The target was the damage-inducible protein DinB from Pseudomonadota.

Target sequence: MLTRYNAWANHRLFNLLASLPPGEPSAKRVTGFGSMVNTLNHAYVVDIIWKAHLESRPHGFTSRITEVEPLLPELREAQTAVDRWYIDYALMLTEQAHDEAIPFKFVDGGAGIMTRGEMLLHVVNHKTYHRGYVADLLYQIGSRPPVMDLPVFLRDGERRA

Starting nanobody sequence: QVQLVESGGGLVQAGDSLRVSCAGSGFDFSVDEMGWFRQAPGKEREFVASILGIFIKKYADSVRGRFTISRDNAESMMYLQMNSLKPEDTAVYYCAALVFIPRPGGPGRTERYWGQGTQVTVSS

The predicted pose of the binder on its target:
Amino acid sequence: MLTRYNAWANHRLFNLLASLPPGEPSAKRVTGFGSMVNTLNHAYVVDIIWKAHLESRPHGFTSRITEVEPLLPELREAQTAVDRWYIDYALMLTEQAHDEAIPFKFVDGGAGIMTRGEMLLHVVNHKTYHRGYVADLLYQIGSRPPVMDLPVFLRDGERRA
Amino acid sequence: QVQLVESGGGLVQAGDSLRVSCAGSGFDFSVDEMGWFRQAPGKEREFVASILGIFIKKYADSVRGRFTISRDNAESMMYLQMNSLKPEDTAVYYCAALVFIPRPGGPGRTERYWGQGTQVTVSS
Repeated sequence: MLTRYNAWANHRLFNLLASLPPGEPSAKRVTGFGSMVNTLNHAYVVDIIWKAHLESRPHGFTSRITEVEPLLPELREAQTAVDRWYIDYALMLTEQAHDEAIPFKFVDGGAGIMTRGEMLLHVVNHKTYHRGYVADLLYQIGSRPPVMDLPVFLRDGERRA
Repeated sequence: QVQLVESGGGLVQAGDSLRVSCAGSGFDFSVDEMGWFRQAPGKEREFVASILGIFIKKYADSVRGRFTISRDNAESMMYLQMNSLKPEDTAVYYCAALVFIPRPGGPGRTERYWGQGTQVTVSS
């Protein structure tokens, strides 16, 4: 459910960003990651790091951002693909596999242990956090962000099917 | 089943450019990491470049600035554009993919797959 929500919310946000004047999503702003695109790029890189942890393999990142900032269409395609992966991965887990504790290493090298369920929750929660920053940046330029609330997803997306 | 097929190798002169290609099938080309490795005569296979998605790219130091990895997800193709070739670049070039193999009821696992390689020879 939450991975489907996450994909739905991302889809709506990227649709709005694609409708803005060219260059606006990449424009410099006073924010932690410098632009709307780079804020979502950071969140995408975190999705990829946690995908590697769930796959029990190294990810090779030394930082939570990329060396070259992507174009909006590139990031949208990449995010759409990884959202589908998370949906499929979550659907295949038994309750036992979902609750199994998995050791991993943070990007800075520190040791951690989390269940697969906690990792999936983190991905959705972290993305929701950064979608909130992008929504605020949209208000600052006179745009209204799309409605991305979980209850709206449950009413209009998940349950209408 | 996962299949990787390289093409485009050949004999070129130092300083020339060459593009090698990899056709992939049997996996989700858009989410899995792909890359190029090479093996020179008498040496171990070494990393050359990798691409994740369409914009996360990594390169070995020996090729940075000269080689460019790219992919065309619609055609299921990955490319390595090799510019300013040196005799030291002579090797068999292998396409590789890290593919997540799902397992019903379980976590699945990631496995690495290889093509059969394509020879690139750079004469001085």

Every structure and binding effect described here was computed, and none was measured.

The first candidate combined S30N and F100Y (numbered sequentially along the chain, not by an antibody scheme). In the binder, Ser30 of CDR1 grazed the target's Ala81 and Arg84, while Phe100 of CDR3 lay against the target's Glu55, Trp85 and Tyr89. According to the prediction, this variant bound better than the starting design, and it became the template for further replacements. Asn30 settled against Ala81 and Tyr100 kept the old ring's partners, although binder Ile54 lost contact with target Glu77. Closer packing or the added hydroxyl may have helped, but this candidate could not separate the two.

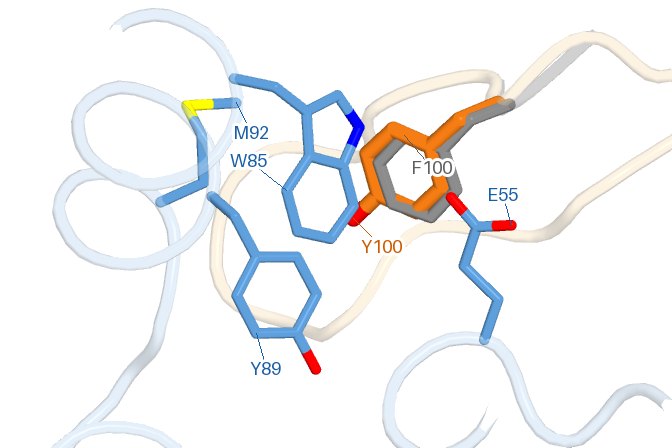
F100Y beside target Glu55, Trp85, Tyr89 and Met92, with the old side chain in gray, the new one in orange and target residues in blue. Only one of the repeated predictions is pictured each time, with dashes for its possible hydrogen bonds; the text goes by what most predictions agree on, which may be fewer bonds.

The next candidate carried N30Y and P102L, at binder positions that touched target Ala81 and Met92, respectively. The pair was harmful to predicted binding and was set aside. Tyr30 hydrogen-bonded to target Glu77 and, through its backbone, to Tyr44, while Leu102 reached target Asp88, Tyr89 and Met92. However, binder Phe55 lost its packing against target Glu74, Leu75 and Ala78. The bulky tyrosine, now also on Ala78, may have displaced it.

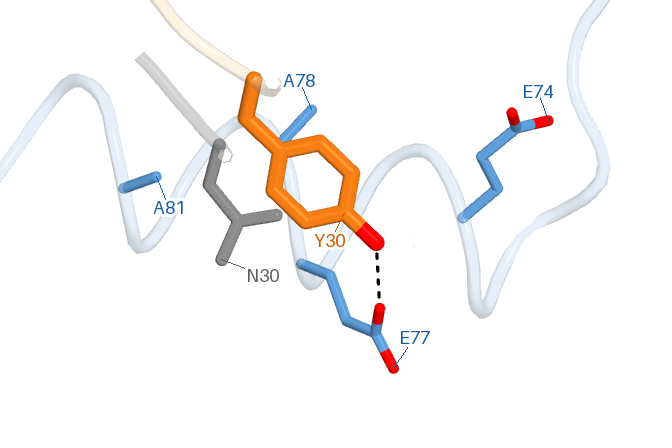
N30Y beside target Glu74, Glu77, Ala78 and Ala81.

P102F alone then replaced the CDR3 proline that rested on target Met92. Computed binding rose, and this candidate became the template. Phe102 retained Met92 and extended to the target's Trp85, Asp88 and Tyr89, while binder Phe55 gained contact with target Thr66. A large flat ring probably covered this partly aromatic helix face more fully than proline could.

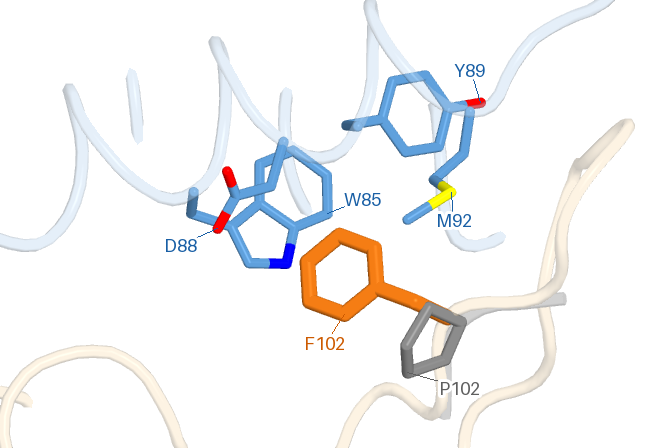
P102F beside target Trp85, Asp88, Tyr89 and Met92.

L52R and F102L changed the CDR2 leucine that lay on target Ile48 together with the newly installed phenylalanine. With these replacements, modelled binding got worse. Leu102 held only target Asp88 and Met92. Arg52 kept Ile48 and hydrogen-bonded to the backbone of target His59, but sat near the like charge of target Arg57. Either repulsion or lost aromatic packing could have outweighed a new salt bridge between binder Glu33 and Arg57.

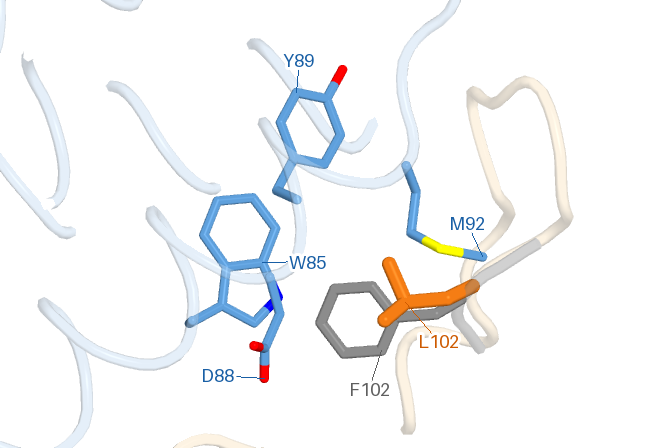
F102L beside target Trp85, Asp88, Tyr89 and Met92.

I56E was paired with P107W. In the template, Ile56 of CDR2 nestled among target Tyr44, Phe61 and Thr66, and Pro107 of CDR3 leaned on target Arg116. The variant was expected to bind far worse. Glu56 retained only Phe61, and Trp107 found no stable partner. A carboxylate was probably ill suited to this largely aromatic patch, although losing the proline's contact may also have mattered.

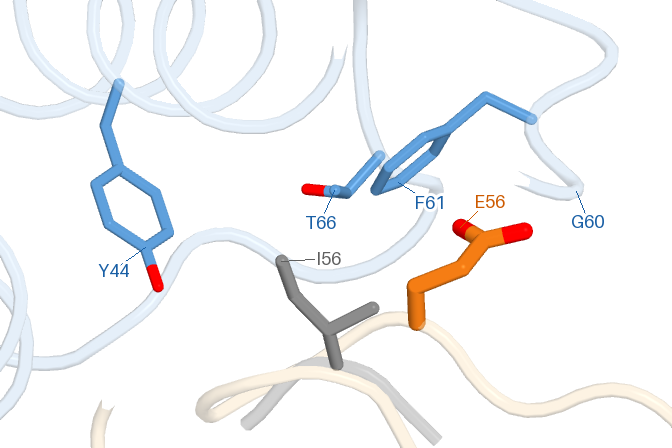
I56E beside target Tyr44, Gly60, Phe61 and Thr66.

I56F altered the same isoleucine, alongside G106S at a binder glycine whose backbone hydrogen-bonded to that of target Met92. Under these replacements, predicted affinity fell sharply. Phe56 touched target Val45, Phe61 and Thr66 but not Tyr44, and Ser106 only brushed target Met92 and Thr94. Binder Asn30 also lost its hold on target Glu77. The larger ring may have shifted the binder, or the backbone bond may have required a conformation that favored glycine.

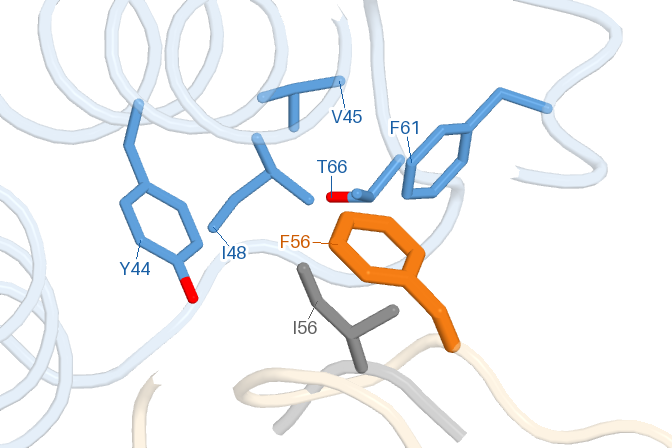
I56F beside target Tyr44, Val45, Ile48, Phe61 and Thr66.

Y100F, made alone, removed the hydroxyl from the binder ring that lay against target Glu55, Trp85 and Tyr89. The prediction placed its binding below that of the template. Phe100 had the same neighbors, so the contacts did not explain the difference. The comparison nevertheless isolated the hydroxyl as useful, suggesting that F100Y had contributed to the first candidate's gain.

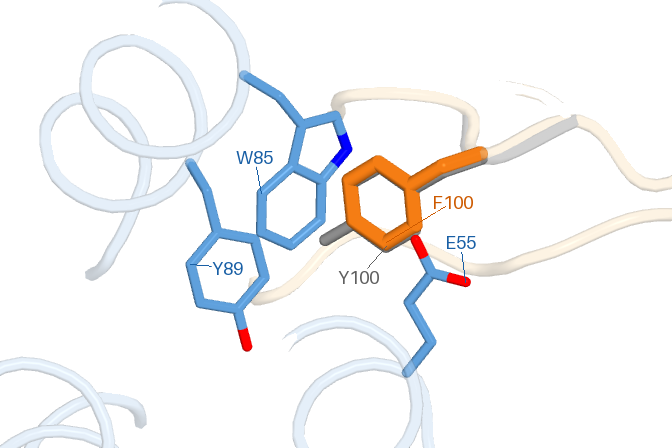
Y100F beside target Glu55, Trp85 and Tyr89.

Another candidate joined I56S, at the contact with target Tyr44, Phe61 and Thr66, to R103Y, at a binder arginine that skimmed target Met92. The combination was very harmful to computed binding. Tyr103 remained as peripheral as the arginine, whereas Ser56 kept only Phe61. The neighboring binder residues Ile54 and Phe55 lost target Glu74 and Leu75, respectively. A small polar residue at position 56 plausibly left CDR2 poorly supported, though its effect was not isolated.

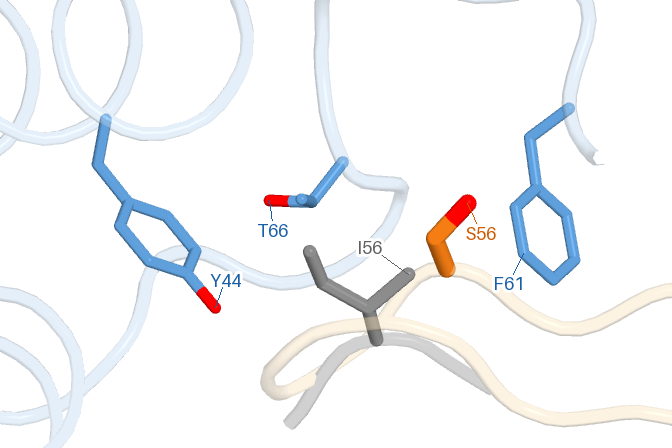
I56S beside target Tyr44, Phe61 and Thr66.

Y100F was next combined with P104R. Binder Tyr100 sat on target Glu55, Trp85 and Tyr89, and binder Pro104 scarcely reached target Met92. Predicted binding was down relative to the template. Both new side chains kept the old contacts, but binder Gly106 lost its backbone bond to Met92, and binder Asn30 and Ile56 lost some packing. The missing hydroxyl, already costly alone, could have accounted for the decline.

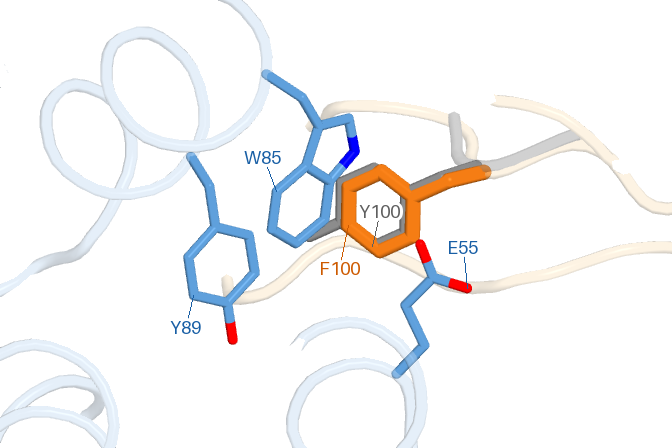
Y100F with target Glu55, Trp85 and Tyr89.

I56V and Y100D shortened the binder side chain facing target Tyr44, Phe61 and Thr66 and replaced the ring facing target Glu55, Trp85 and Tyr89. Here, modelled binding became far worse. The binder could not be placed reliably on the target, so no new contacts could be assigned. On chemical grounds, aspartate would have removed aromatic packing and brought a negative charge near Glu55, but the valine's share was unknown.

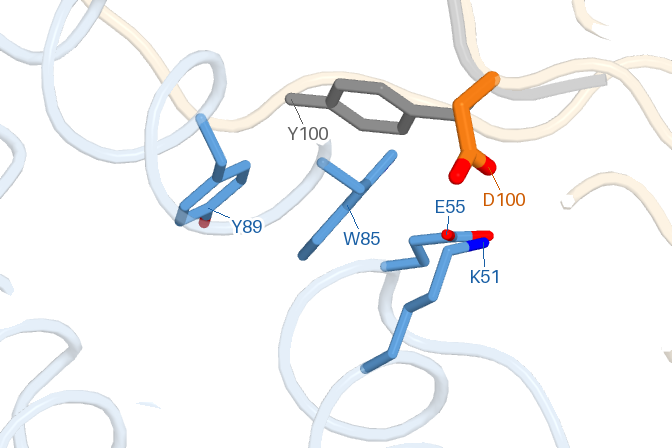
Y100D laid onto the earlier design's pose, beside target Lys51, Glu55, Trp85 and Tyr89.

Y100F was also tried with P104G, again changing the binder tyrosine on target Glu55, Trp85 and Tyr89 and the proline at the edge of target Met92. This variant was expected to bind less well than the template. Phe100 preserved the ring contacts and Gly104 had no lasting partner, while binder Gly105 and Gly106 both lost their backbone bonds to Met92. Added loop flexibility may have compounded the loss of the hydroxyl.

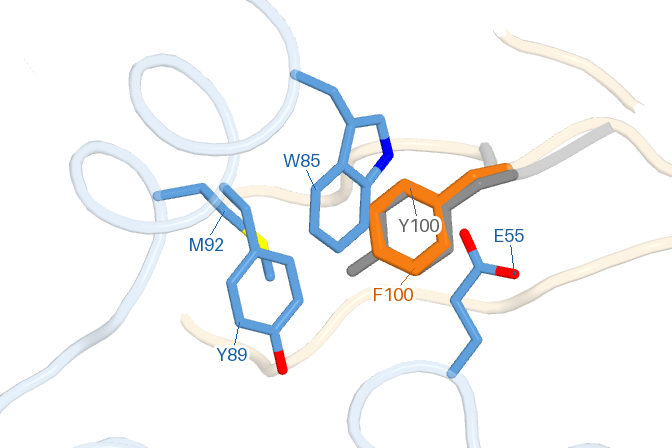
Y100F beside target Glu55, Trp85, Tyr89 and Met92.

D32Y replaced a CDR1 aspartate that made only marginal contact with target Lys51. Under this replacement, computed affinity went down. Tyr32 reached target Trp85, but adjacent binder Val31 lost its backbone hydrogen bond to Lys51 and its packing against target Val82. Accommodating the ring apparently cost more than the new contact returned.

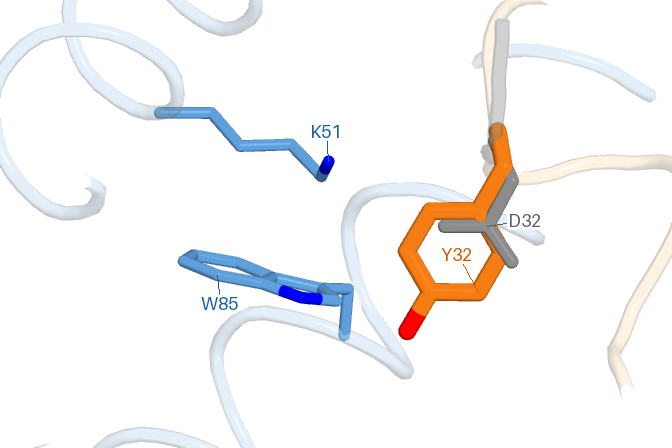
D32Y beside target Lys51 and Trp85.

P104R was then made by itself, at the binder proline that lightly touched target Met92. According to the prediction, it bound about as well as the template, which was retained. Arg104 likewise only grazed Met92, suggesting that this side chain lay too far toward the rim to contribute much.

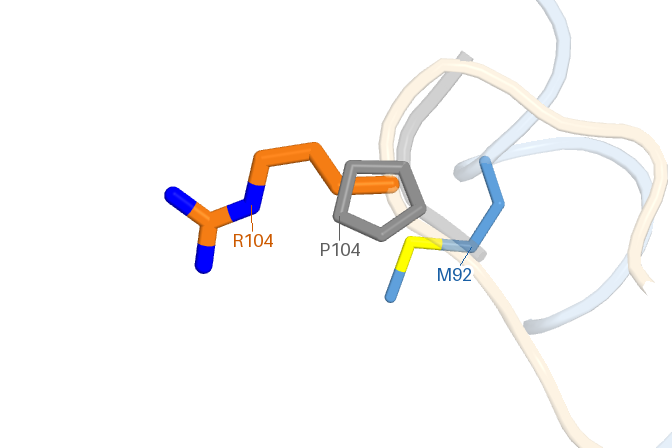
P104R beside target Met92.

The following candidate combined that peripheral replacement, P104R, with I54T, at a CDR2 isoleucine resting on target Glu74. The pair benefited predicted binding, and both replacements entered the template. Thr54 hydrogen-bonded to Glu74, while Arg104 stayed marginal. Binder Lys58 gained packing against target Gly60, although binder Phe55 and Ile56 lost target Thr66. Because P104R alone had been neutral, the gain probably came from threonine, whose hydroxyl offered the carboxylate a polar partner.

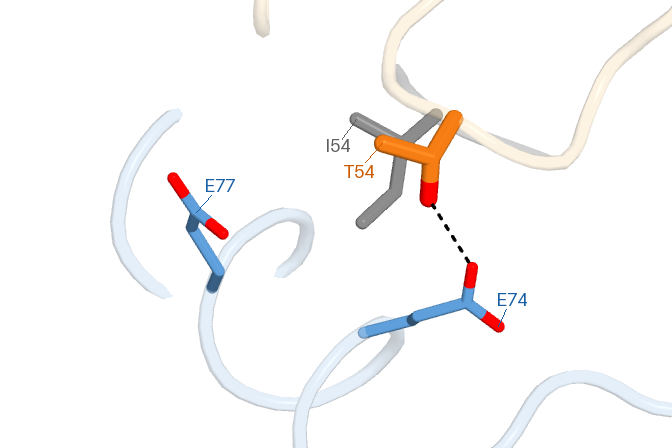
I54T beside target Glu74 and Glu77.

F55L replaced the CDR2 ring seated among target Tyr44, Pro70, Glu74, Leu75 and Ala78. Modelled binding dropped relative to the new template. Leu55 touched the same residues, but the hydrogen bond from binder Thr54 to Glu74 disappeared, and added packing by binder Ile56 and Phe102 did not compensate. The ring may have filled this site better and held its neighbor in position.

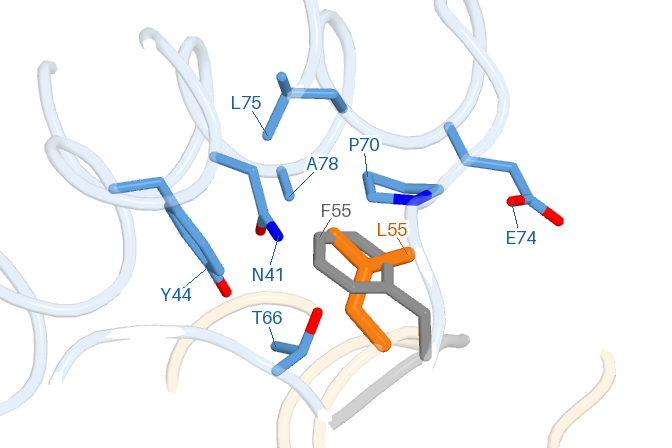
F55L among target Tyr44, Pro70, Glu74, Leu75 and Ala78.

D28E and K58D were introduced together. Binder Asp28 hardly met target Ala81, whereas binder Lys58 hydrogen-bonded to the backbone of target His59 and lay along Gly60 and Phe61 in the same loop. With this pair, predicted binding got much worse. Glu28 made no persistent contact, and Asp58 exchanged the lysine's interactions for a salt bridge with target Arg64. Binder Val31 also lost target Lys51 and Val82. The short acidic side chain probably could not substitute for lysine along the loop, although disturbance of CDR1 may have contributed.

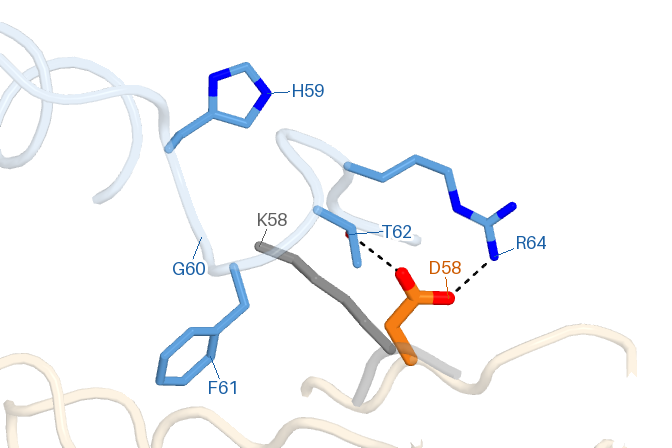
K58D beside target His59, Gly60, Phe61 and Arg64.

F102R replaced the binder ring that, in this template, covered target Trp85, Asp88 and Tyr89. The variant was expected to bind more weakly. Arg102 formed a salt bridge with Asp88 but left both aromatic residues, and binder Gly105 lost its backbone bond to target Met92. Aromatic packing appeared to be worth more here than charge pairing.

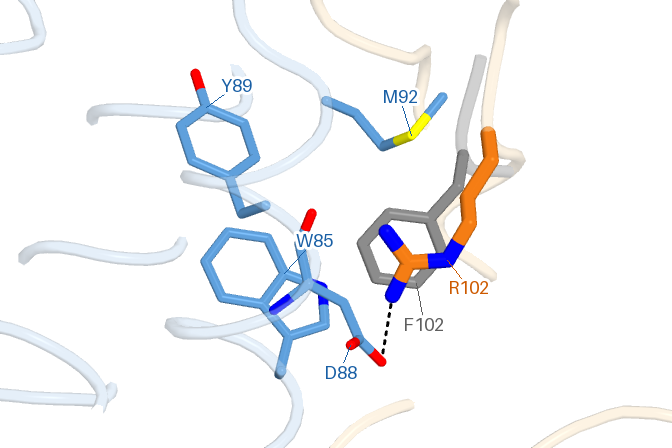
F102R beside target Trp85, Asp88, Tyr89 and Met92.

L52M and Y100W changed the binder leucine on target Ile48 and the tyrosine on target Glu55, Trp85 and Tyr89. Under these replacements, computed affinity fell steeply. Both new residues kept those partners, but binder Leu98 lost contact with target Arg57, and binder Thr110 lost its hydrogen bond to Glu55. The larger indole may have pushed nearby parts of CDR3 away, though a cost from methionine could not be excluded.

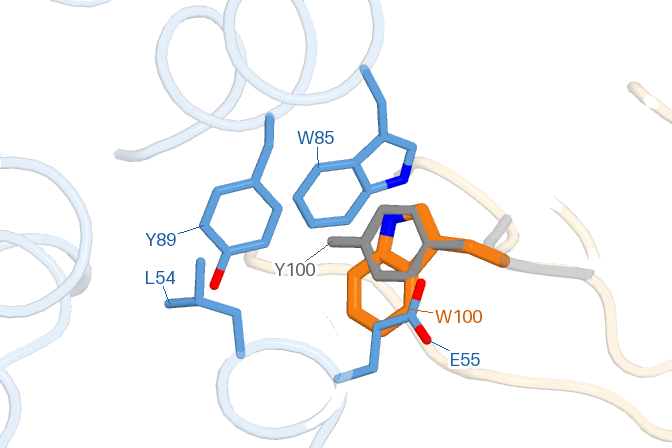
Y100W beside target Leu54, Glu55, Trp85 and Tyr89.

The best design overall was therefore the template carrying S30N, I54T, F100Y, P102F and P104R. It was predicted to bind far better than the starting nanobody, and its interface was modelled with confidence.

Final sequence: QVQLVESGGGLVQAGDSLRVSCAGSGFDFNVDEMGWFRQAPGKEREFVASILGTFIKKYADSVRGRFTISRDNAESMMYLQMNSLKPEDTAVYYCAALVYIFRRGGPGRTERYWGQGTQVTVSS

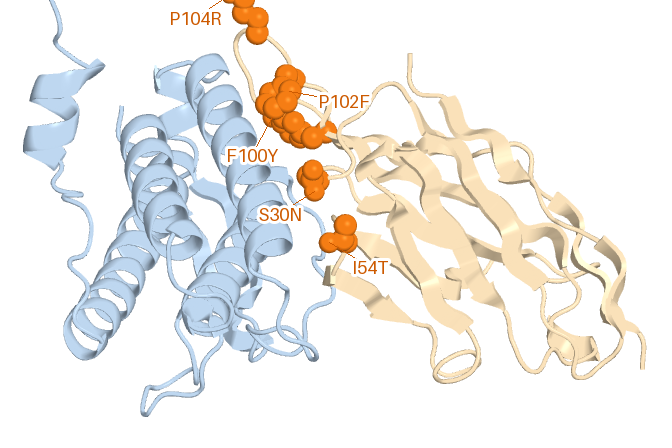
The whole final complex, with the target in pale blue, the binder in pale orange and side chains that differ from the start as orange spheres.

Taken together, the predictions favored a binder that laid aromatic CDR3 side chains against the target's Trp85 and Tyr89. Tyrosine was preferred to phenylalanine at binder position 100, and phenylalanine to proline or arginine at 102. In CDR2, they favored a small hydrogen-bond donor at 54 for target Glu74 and phenylalanine over leucine at 55. The best design also kept Leu52 on target Ile48, Ile56 against target Tyr44 and Phe61, and Lys58 along the target's His59 loop. Every candidate that replaced Ile56 fared far worse, although each carried a second replacement.

The favored interface drew further support from binder Asn30 and Asn73 at target Glu77, binder Val31 at target Lys51 and Val82, and binder Thr110 at target Glu55. The backbones of binder Gly105 and Gly106 held target Met92, while nearby position 104 tolerated arginine. The predictions argued against trading packed hydrophobic side chains for charged ones and against tyrosine at binder position 32. Less directly, they disfavored extra bulk at positions 30, 56 and 100. A new salt bridge or ring contact generally failed to improve predicted binding when it came at the expense of established packing and backbone hydrogen bonds.